# Editing a minibinder against a TfoX N-terminal domain-containing protein

The target was a TfoX N-terminal domain-containing protein from Salinigranum.

Target sequence: MNPNTDESQQALRRAVDDLVMEWPGVSRKVMFGCPSYVADGVLFAVVSEQGLSLTRLTETQRARLERSHAVEPFEAGGRLVRKWATVRVEPTGLSPVERALRQSYEAAVV

Starting binder sequence: SNQEYIDILKKAAKENPQVRPILENIVSIVEDHLKKGFTEKQKKDAFNIFMASLTEIEKLVKDQEVLDDIVYAVLTLMALFAPDD

Predicted complex (target, then binder):
């Protein structure tokens, strides 16, 4: 696979950009080759070929998301980040996870 | 806040002597950056140090819950040292 030309990941990144980049304090970084979103220097989301990873959900918020989406750990380089909630979403399917994404963002700016 | 993750690592260092020096070094690097601001080269060096540190931590920590907390805190803090996109 060629991660630098993954059209699905790029399309998802653009959709997430359109949603979150106007939120106060948000900027984008690259971690592990993945678009990574920070608010005032605090990471709240990562886009990868696995989908959208939300890094700051509470257990209650994660459980609510799990009622409608399969939530998996984030994995990079054989390392598993169990507390990052990763959901596979299409670029046009962000509306159902927008609440969770905002929740992760709000935890970052507190 | 980033302090939340720093506190997780300090607690882990206090409770887990086998990784205490590694975690204290990570905390020191983060606190130095927040106080003084790192150059782009220093950020790149810090990012690489953190990746190498995680590899060593994974060899030394047997309790999965402890390891999960450490990995979570370190990777989330690494965003401070990641290049802008």
């Amino acid at each position: 696979m060629n991660p630098n030309t993954d059209e699905s990941q790029q399309a998802l990144r653009r959709a997430v950009d359109d949603l979150v980049m106007e939120w106060p304090g948000v900027s984008r970084k690259v971690m592990f080759g993945c678009p990574s979103y920070v608010a005032d220097g605090v990471l709240f989301a990562v886009v990868s070929e696995q989908g959208l990873s939300l890094t700051r959900l509470t257990e209650t918020q994660r459980a609510r998301l799990e009622r409608s989406h399969a939530v998996e750990p984030f994995e990079a380089g054989g390392r598993l980040v169990r507390k990052w909630a990763t959901v596979r979403v299409e670029p046009t399917g962000l509306s159902p996870v927008e609440r969770a994404l905002r929740q992760s963002y709000e935890a970052a700016v507190v | 806040s980033n302090q939340e993750y720093i506190d997780i690592l300090k607690k882990a260092a206090k409770e887990n002597p086998q990784v205490r020096p590694i975690l204290e070094n990570i905390v020191s690097i983060v606190e130095d950056h927040l106080k003084k601001g790192f150059t782009e080269k220093q950020k790149k060096d810090a990012f690489n140090i953190f990746m190498a540190s995680l590899t060593e931590i994974e060899k030394l920590v047997k309790d999965q819950e402890v390891l999960d907390d450490i990995v979570y805190a370190v990777l989330t803090l690494m965003a401070l040292f990641a290049p802008d996109d």

All structures and changes in binding were computed, not measured.

## Glu58 to Phe and Gln64 to Gly

With Glu58 to Phe and Gln64 to Gly, the complex was predicted to stay about as stable as before. Phe58 still packed against the target's Arg79 but could not keep glutamate's salt bridge, while Gly64 gave up contact with target Arg82. Neither interaction appeared essential, and the starting design was retained.

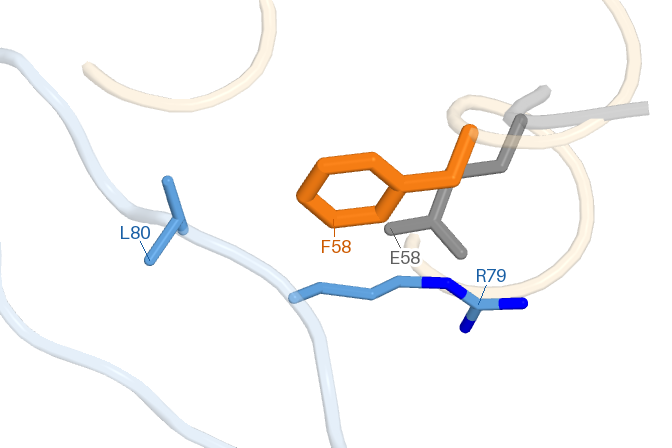
Glu58 to Phe beside target Arg79 and Leu80, with the old side chain gray, the new one orange and target residues blue. Throughout, dashed lines are the polar contacts of just the one model drawn; the description keeps to bonds found in a majority of the models.

## Thr76 to Leu

In terms of binding, the Thr76 to Leu mutant was predicted to be essentially unchanged. This helix 4 position still lay against target Leu43 but, lacking a hydroxyl, lost its hydrogen bond to target Trp84. Added hydrophobic surface may have offset the loss. The edit was not kept.

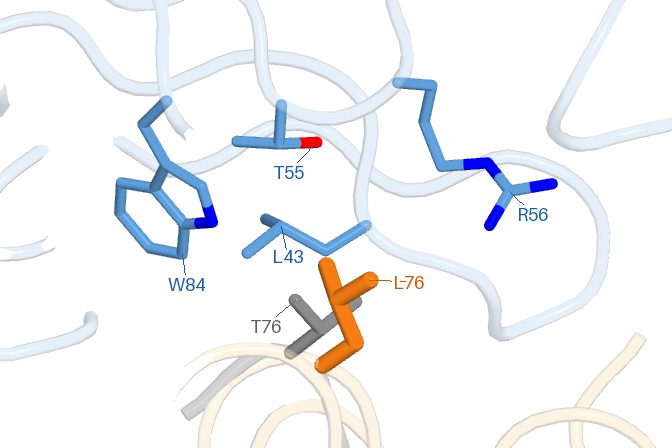
Thr76 to Leu among target Leu43, Thr55, Arg56 and Trp84.

## Leu75 to Thr

Given Leu75 to Thr, predicted binding rose, and this mutant became the best design so far. In helix 4, leucine had touched target Phe32, Val81 and Trp84; the smaller threonine kept the latter two. Binder Asp68 gained packing against target Lys83, but several contacts elsewhere disappeared, so the contacts did not readily explain the gain.

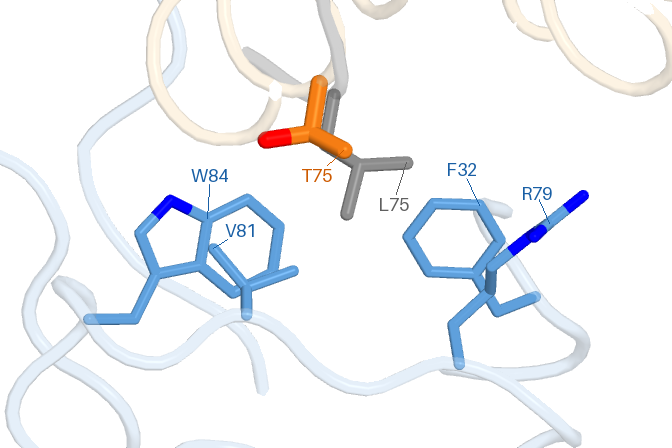
Leu75 to Thr with target Phe32, Arg79, Val81 and Trp84.

## Glu58 to Asp and Leu80 to His

Glu58 to Asp with Leu80 to His was predicted to make the binder neither tighter nor looser than the best design so far. The shorter acid preserved the salt bridge to target Arg79, and His80 settled against target Gly41, which leucine had only grazed. Neither edit was carried forward.

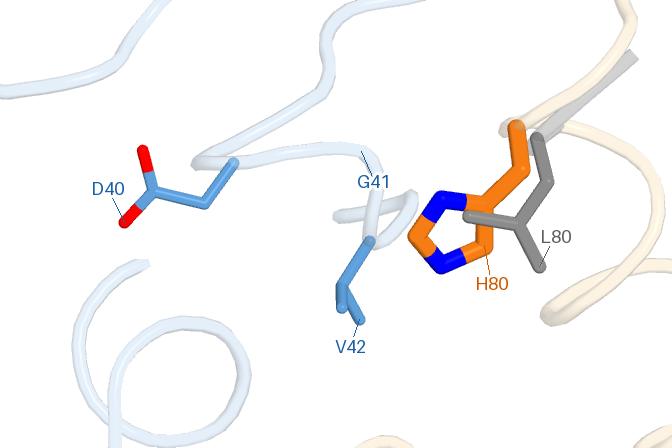
Binder Leu80 to His near target Asp40, Gly41 and Val42.

## Gln64 to Asn and Leu80 to Phe

Where Gln64 to Asn and Leu80 to Phe were made in helix 4, computed affinity was preserved. Position 64 remained at the fringe of target Arg82. The new ring rested on target Gly41, while binder Thr75 lost its packing against target Val81. With no net gain, both edits were set aside.

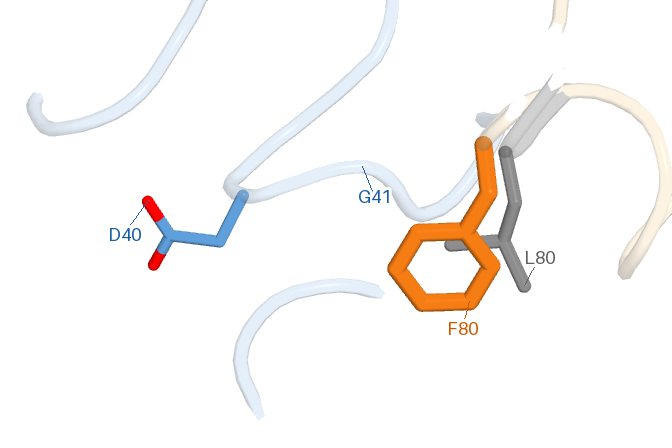
Binder Leu80 to Phe beside target Asp40 and Gly41.

## Asp85 to Gln

After Asp85 to Gln, the modelled complex held together much as before. The binder's terminal residue exchanged its salt bridge with target Arg28 for a hydrogen bond, and the two backbones stayed hydrogen-bonded. A charged side chain therefore seemed optional here, although aspartate was retained.

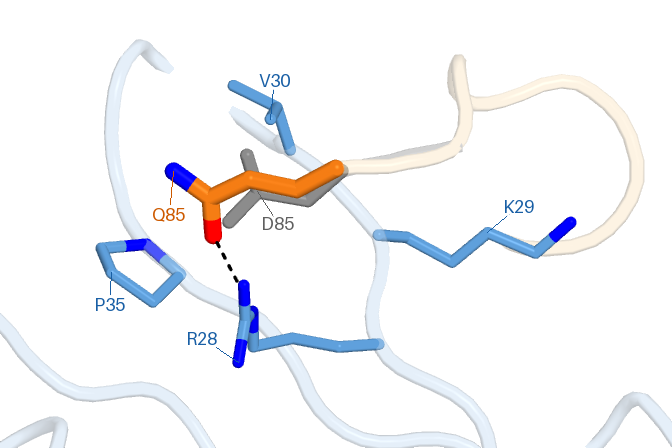
Asp85 to Gln alongside target Arg28, Lys29, Val30 and Pro35.

## Asp68 to Asn

In predicted binding, the Asp68 to Asn mutant was severely impaired, and it was rejected. From helix 4, aspartate had formed a salt bridge with target Arg82 and lain against both Arg82 and Lys83. Asparagine kept only the packing with Arg82. Because the two side chains are nearly the same size, the missing negative charge was the likely cause.

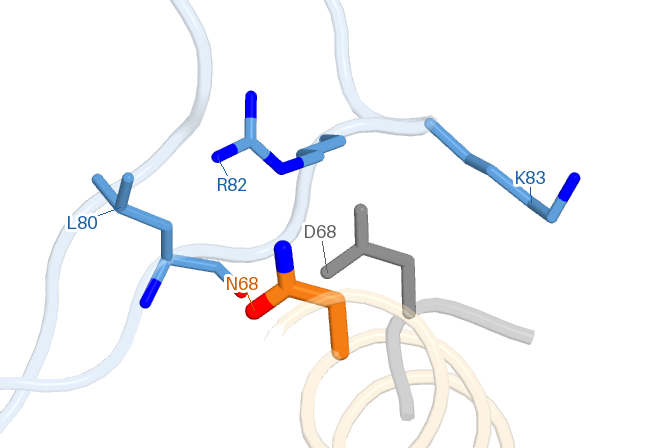
Asp68 to Asn with the target's Leu80, Arg82 and Lys83.

## Ser1 to Lys and Tyr72 to His

Given Ser1 to Lys and Tyr72 to His, computed binding stayed level. The binder's first residue only brushed the target in either form. In helix 4, histidine preserved tyrosine's hydrogen bond to the backbone of target Thr55 and its contact with target Lys83, though not with Trp84. A smaller ring seemed adequate, but neither edit was adopted.

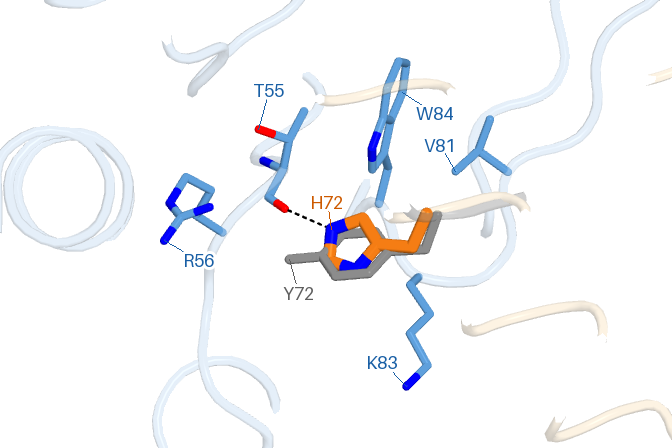
Tyr72 to His near the target's Thr55, Lys83 and Trp84.

## Ala79 to Leu

Ala79 to Leu was predicted to give a far looser binder than the best design so far. Alanine, in helix 4, had rested against target Leu43. Leucine also reached target Lys29 and Val38, while binder Tyr5 lost its packing with target Arg56. The extra contacts probably reflected crowding in a space suited to a small residue, and alanine stayed.

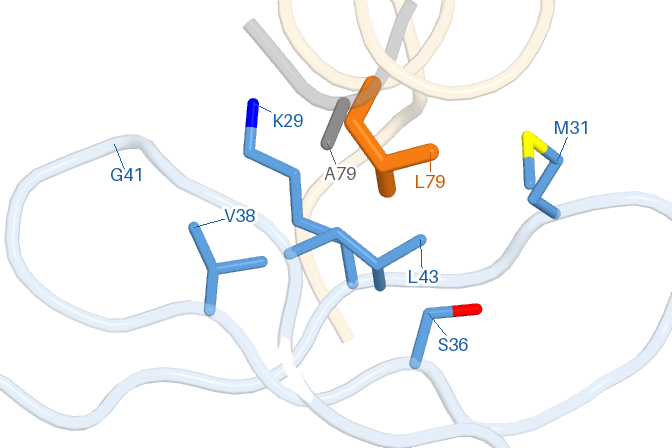
Ala79 to Leu among target Lys29, Met31, Val38 and Leu43.

## Phe47 to Met and Leu80 to Ala

Where Phe47 to Met and Leu80 to Ala were made, predicted affinity held steady. Position 47, in helix 3, lost its contact with target Met31, and Ala80 skimmed target Gly41 as leucine had. Binder Thr76 gained contacts with target Leu43 and Trp84, perhaps in compensation. The pair was not kept.

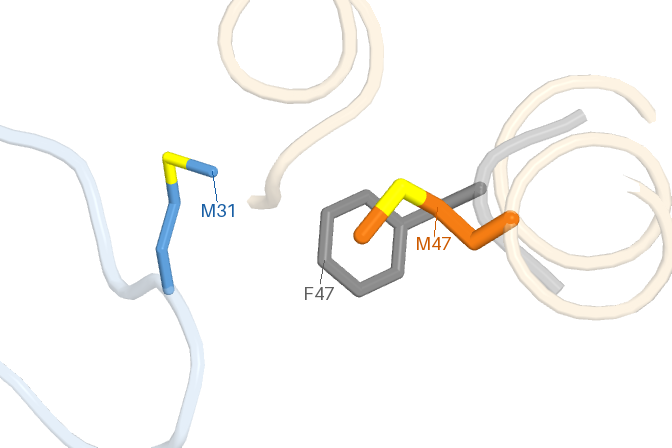
Phe47 to Met beside target Met31.

## Leu54 to Tyr

Owing to Leu54 to Tyr, the modelled complex weakened, and the edit was dropped. Like leucine, this helix 3 tyrosine lay against target Arg79, and it added a hydrogen bond to the backbone of target Leu80. However, binder Glu58 lost its salt bridge to that arginine, and binder Asp68 its packing with target Lys83. Accommodating the ring may have cost more than the new bond returned.

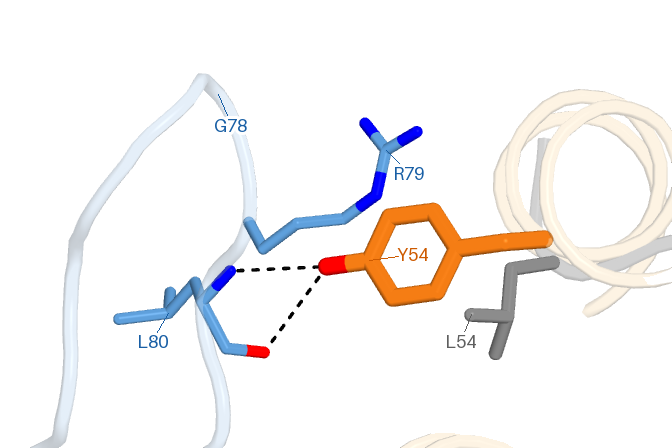
Leu54 to Tyr with the target's Gly78, Arg79 and Leu80.

## Asp68 to Lys and Asp69 to Ala

The mutant combining Asp68 to Lys and Asp69 to Ala was greatly impaired in predicted binding and was discarded. The aspartates had formed salt bridges with target Arg82 and Lys83, respectively. The mutant could not be placed reliably on the target, leaving its contacts unknown. Plausibly, removing both acids and adding a positive charge turned attraction into repulsion.

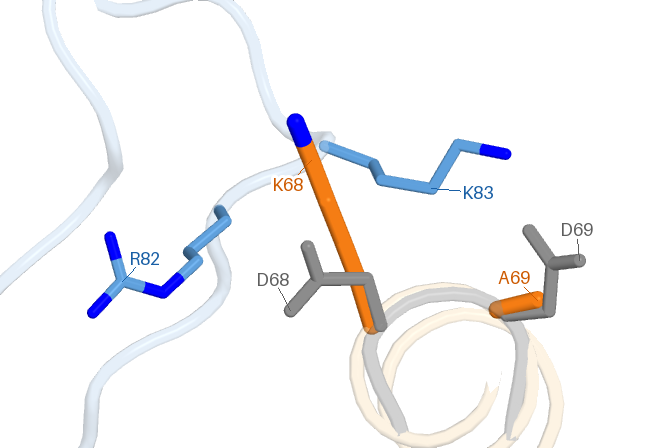
Asp68 to Lys and Asp69 to Ala, overlaid on the earlier design's pose, near target Arg82 and Lys83.

## Glu4 to Gly

Binding to the target, given Glu4 to Gly, was computed to stay level. This helix 1 edit removed a salt bridge with target Arg56 and put no lasting contact in its place. That ion pair apparently contributed little, as is common when water competes for the charges. Glutamate was retained.

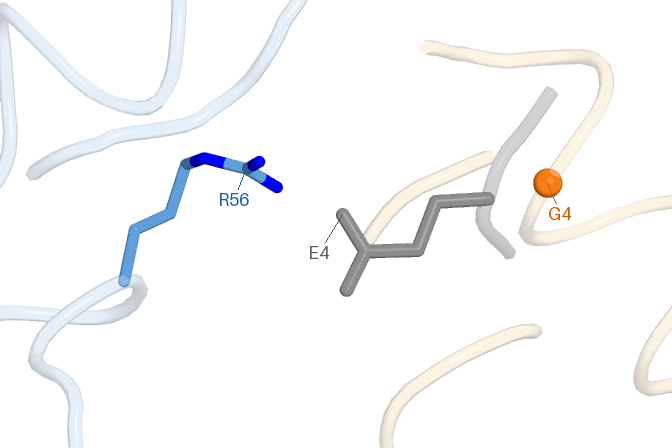
Glu4 to Gly beside target Arg56.

## Glu58 to Tyr

Glu58 to Tyr left the binder neither tighter nor looser in the prediction, and was not adopted. In place of the salt bridge from helix 3 to target Arg79, tyrosine packed against that arginine and hydrogen-bonded to the backbone of target Leu80. Aromatic rings often pair well with arginine, so the exchange may have been roughly even.

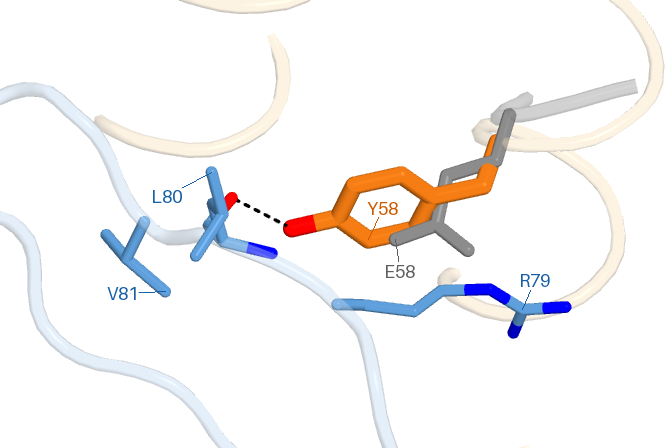
Glu58 to Tyr with the target's Arg79, Leu80 and Val81.

## Leu80 to Met and Pro83 to Gln

With Leu80 to Met and Pro83 to Gln, the binder's expected affinity was preserved. Met80 again made only glancing contact with target Gly41. In the binder's tail, Gln83 kept proline's hydrogen bond to target Val30; this joined backbone to backbone, which probably explained the tolerance. Neither edit was kept.

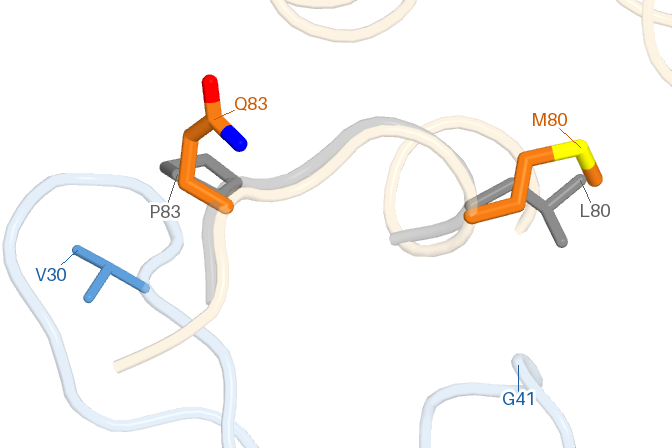
Binder Pro83 to Gln and Leu80 to Met near target Val30 and Gly41.

## Thr76 to Tyr

Owing to Thr76 to Tyr, the predicted complex weakened sharply, and the edit was rejected. In the best design so far, threonine only lightly touched target Leu43, Arg56 and Trp84. Tyrosine pressed against target Leu43, Thr55 and Arg56 and hydrogen-bonded to that threonine's backbone, while binder Tyr5 lost its packing with Arg56. Since leucine had been tolerated earlier, the longer, rigid side chain probably exceeded the available room.

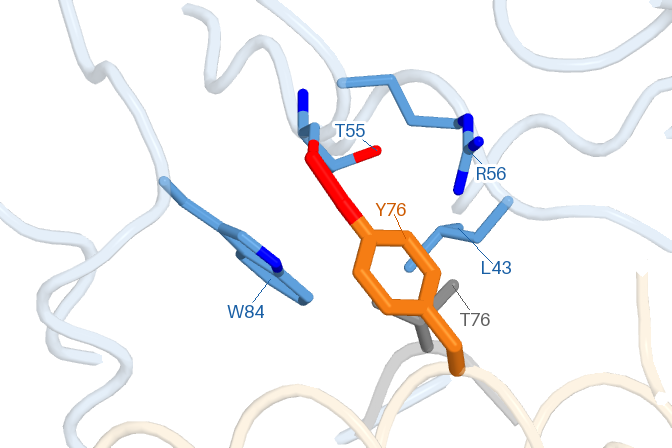
Thr76 to Tyr among the target's Leu43, Thr55, Arg56 and Trp84.

## Phe50 to Leu and Thr76 to Ser

The mutant with Phe50 to Leu and Thr76 to Ser was improved in predicted binding and became the best design so far. Ser76 formed a hydrogen bond to target Trp84, and binder Phe47 and Glu58 regained packing with target Phe32 and Arg79, respectively. Position 50, in helix 3, had no stable target contact before or after, but could have altered how the helices sat together. Neither edit could be credited alone.

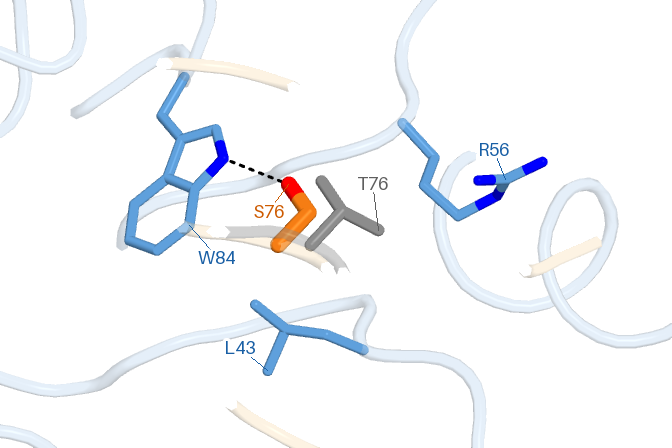
Thr76 to Ser with target Leu43, Arg56 and Trp84.

## Tyr72 to Phe and Ala79 to Ser

Given Tyr72 to Phe and Ala79 to Ser, modelled binding stayed level. Phe72 lost the hydrogen bond to the backbone of target Thr55 but still lay against target Lys83 and Trp84. Ser79 kept contact with target Leu43 and added a backbone hydrogen bond to target Lys29. Serine was apparently small enough to fit, but the pair was not carried forward.

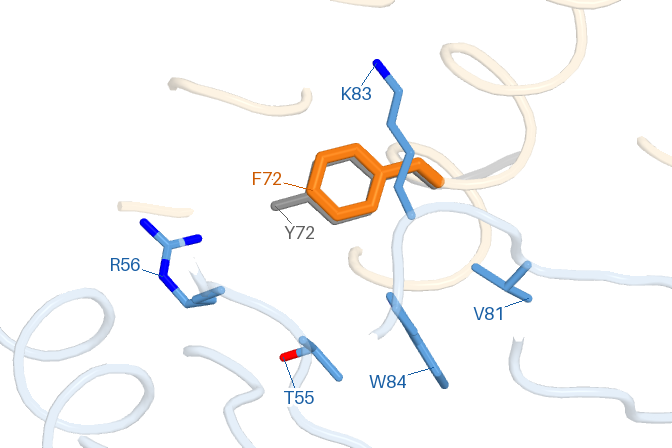
Tyr72 to Phe near the target's Thr55, Lys83 and Trp84.

## Ala82 to Tyr and Asp85 to Tyr

Ala82 to Tyr with Asp85 to Tyr was predicted to make a much looser binder, and both were rejected. Tyr82 added contact with target Val30, but binder Pro83 lost its backbone hydrogen bond to that residue, and Tyr85 lacked the salt bridge to target Arg28. Glutamine had earlier been tolerated at position 85, so distortion of the tail by one or both rings seemed likelier than a charge effect.

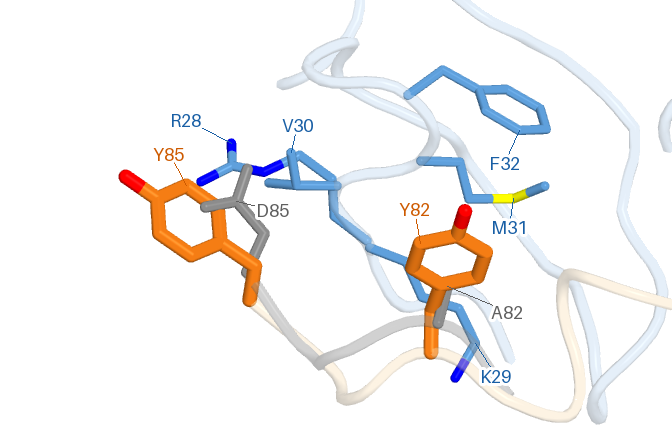
Asp85 to Tyr and Ala82 to Tyr alongside target Arg28 through Phe32.

## The resulting design

The best design overall carried Phe50 to Leu, Leu75 to Thr and Thr76 to Ser. It was predicted to bind far better than the starting design, with a confidently modelled interface.

Final binder sequence: SNQEYIDILKKAAKENPQVRPILENIVSIVEDHLKKGFTEKQKKDAFNILMASLTEIEKLVKDQEVLDDIVYAVTSLMALFAPDD

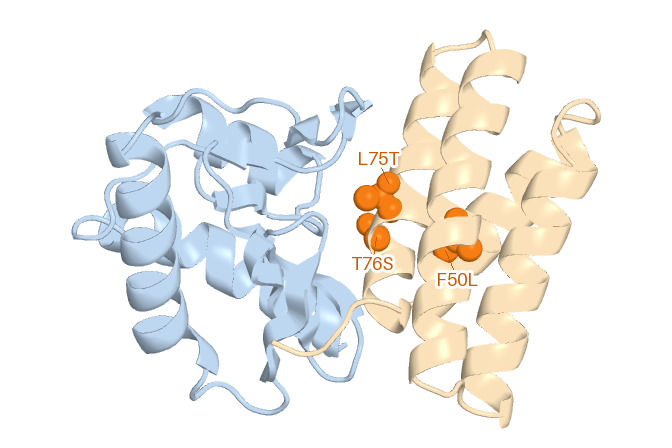
The whole final complex, with the target pale blue, the binder pale orange and side chains that differ from the start as orange spheres.

## What this target wants from a binder

The predictions favored an interface carried by binder helix 4. The clearest preference was for an acid at position 68, facing target Arg82; the neighboring Asp69 paired with target Lys83 but was never edited alone. Position 72 accepted each aromatic ring tried. Along the target's Phe32, Leu43, Val81 and Trp84, compact binder residues did well: threonine at 75, serine at 76 (tested only with Leu50), and alanine or serine at 79.

The predictions also favored leucine over tyrosine at binder position 54, and a tail that kept its backbone hydrogen bonds to target Arg28 and Val30. Binder positions 4, 58, 64 and 80 were permissive. They argued against removing the charge at 68 and against tyrosine at 76, leucine at 79 or paired tyrosines at 82 and 85, even though those larger side chains reached more of the target.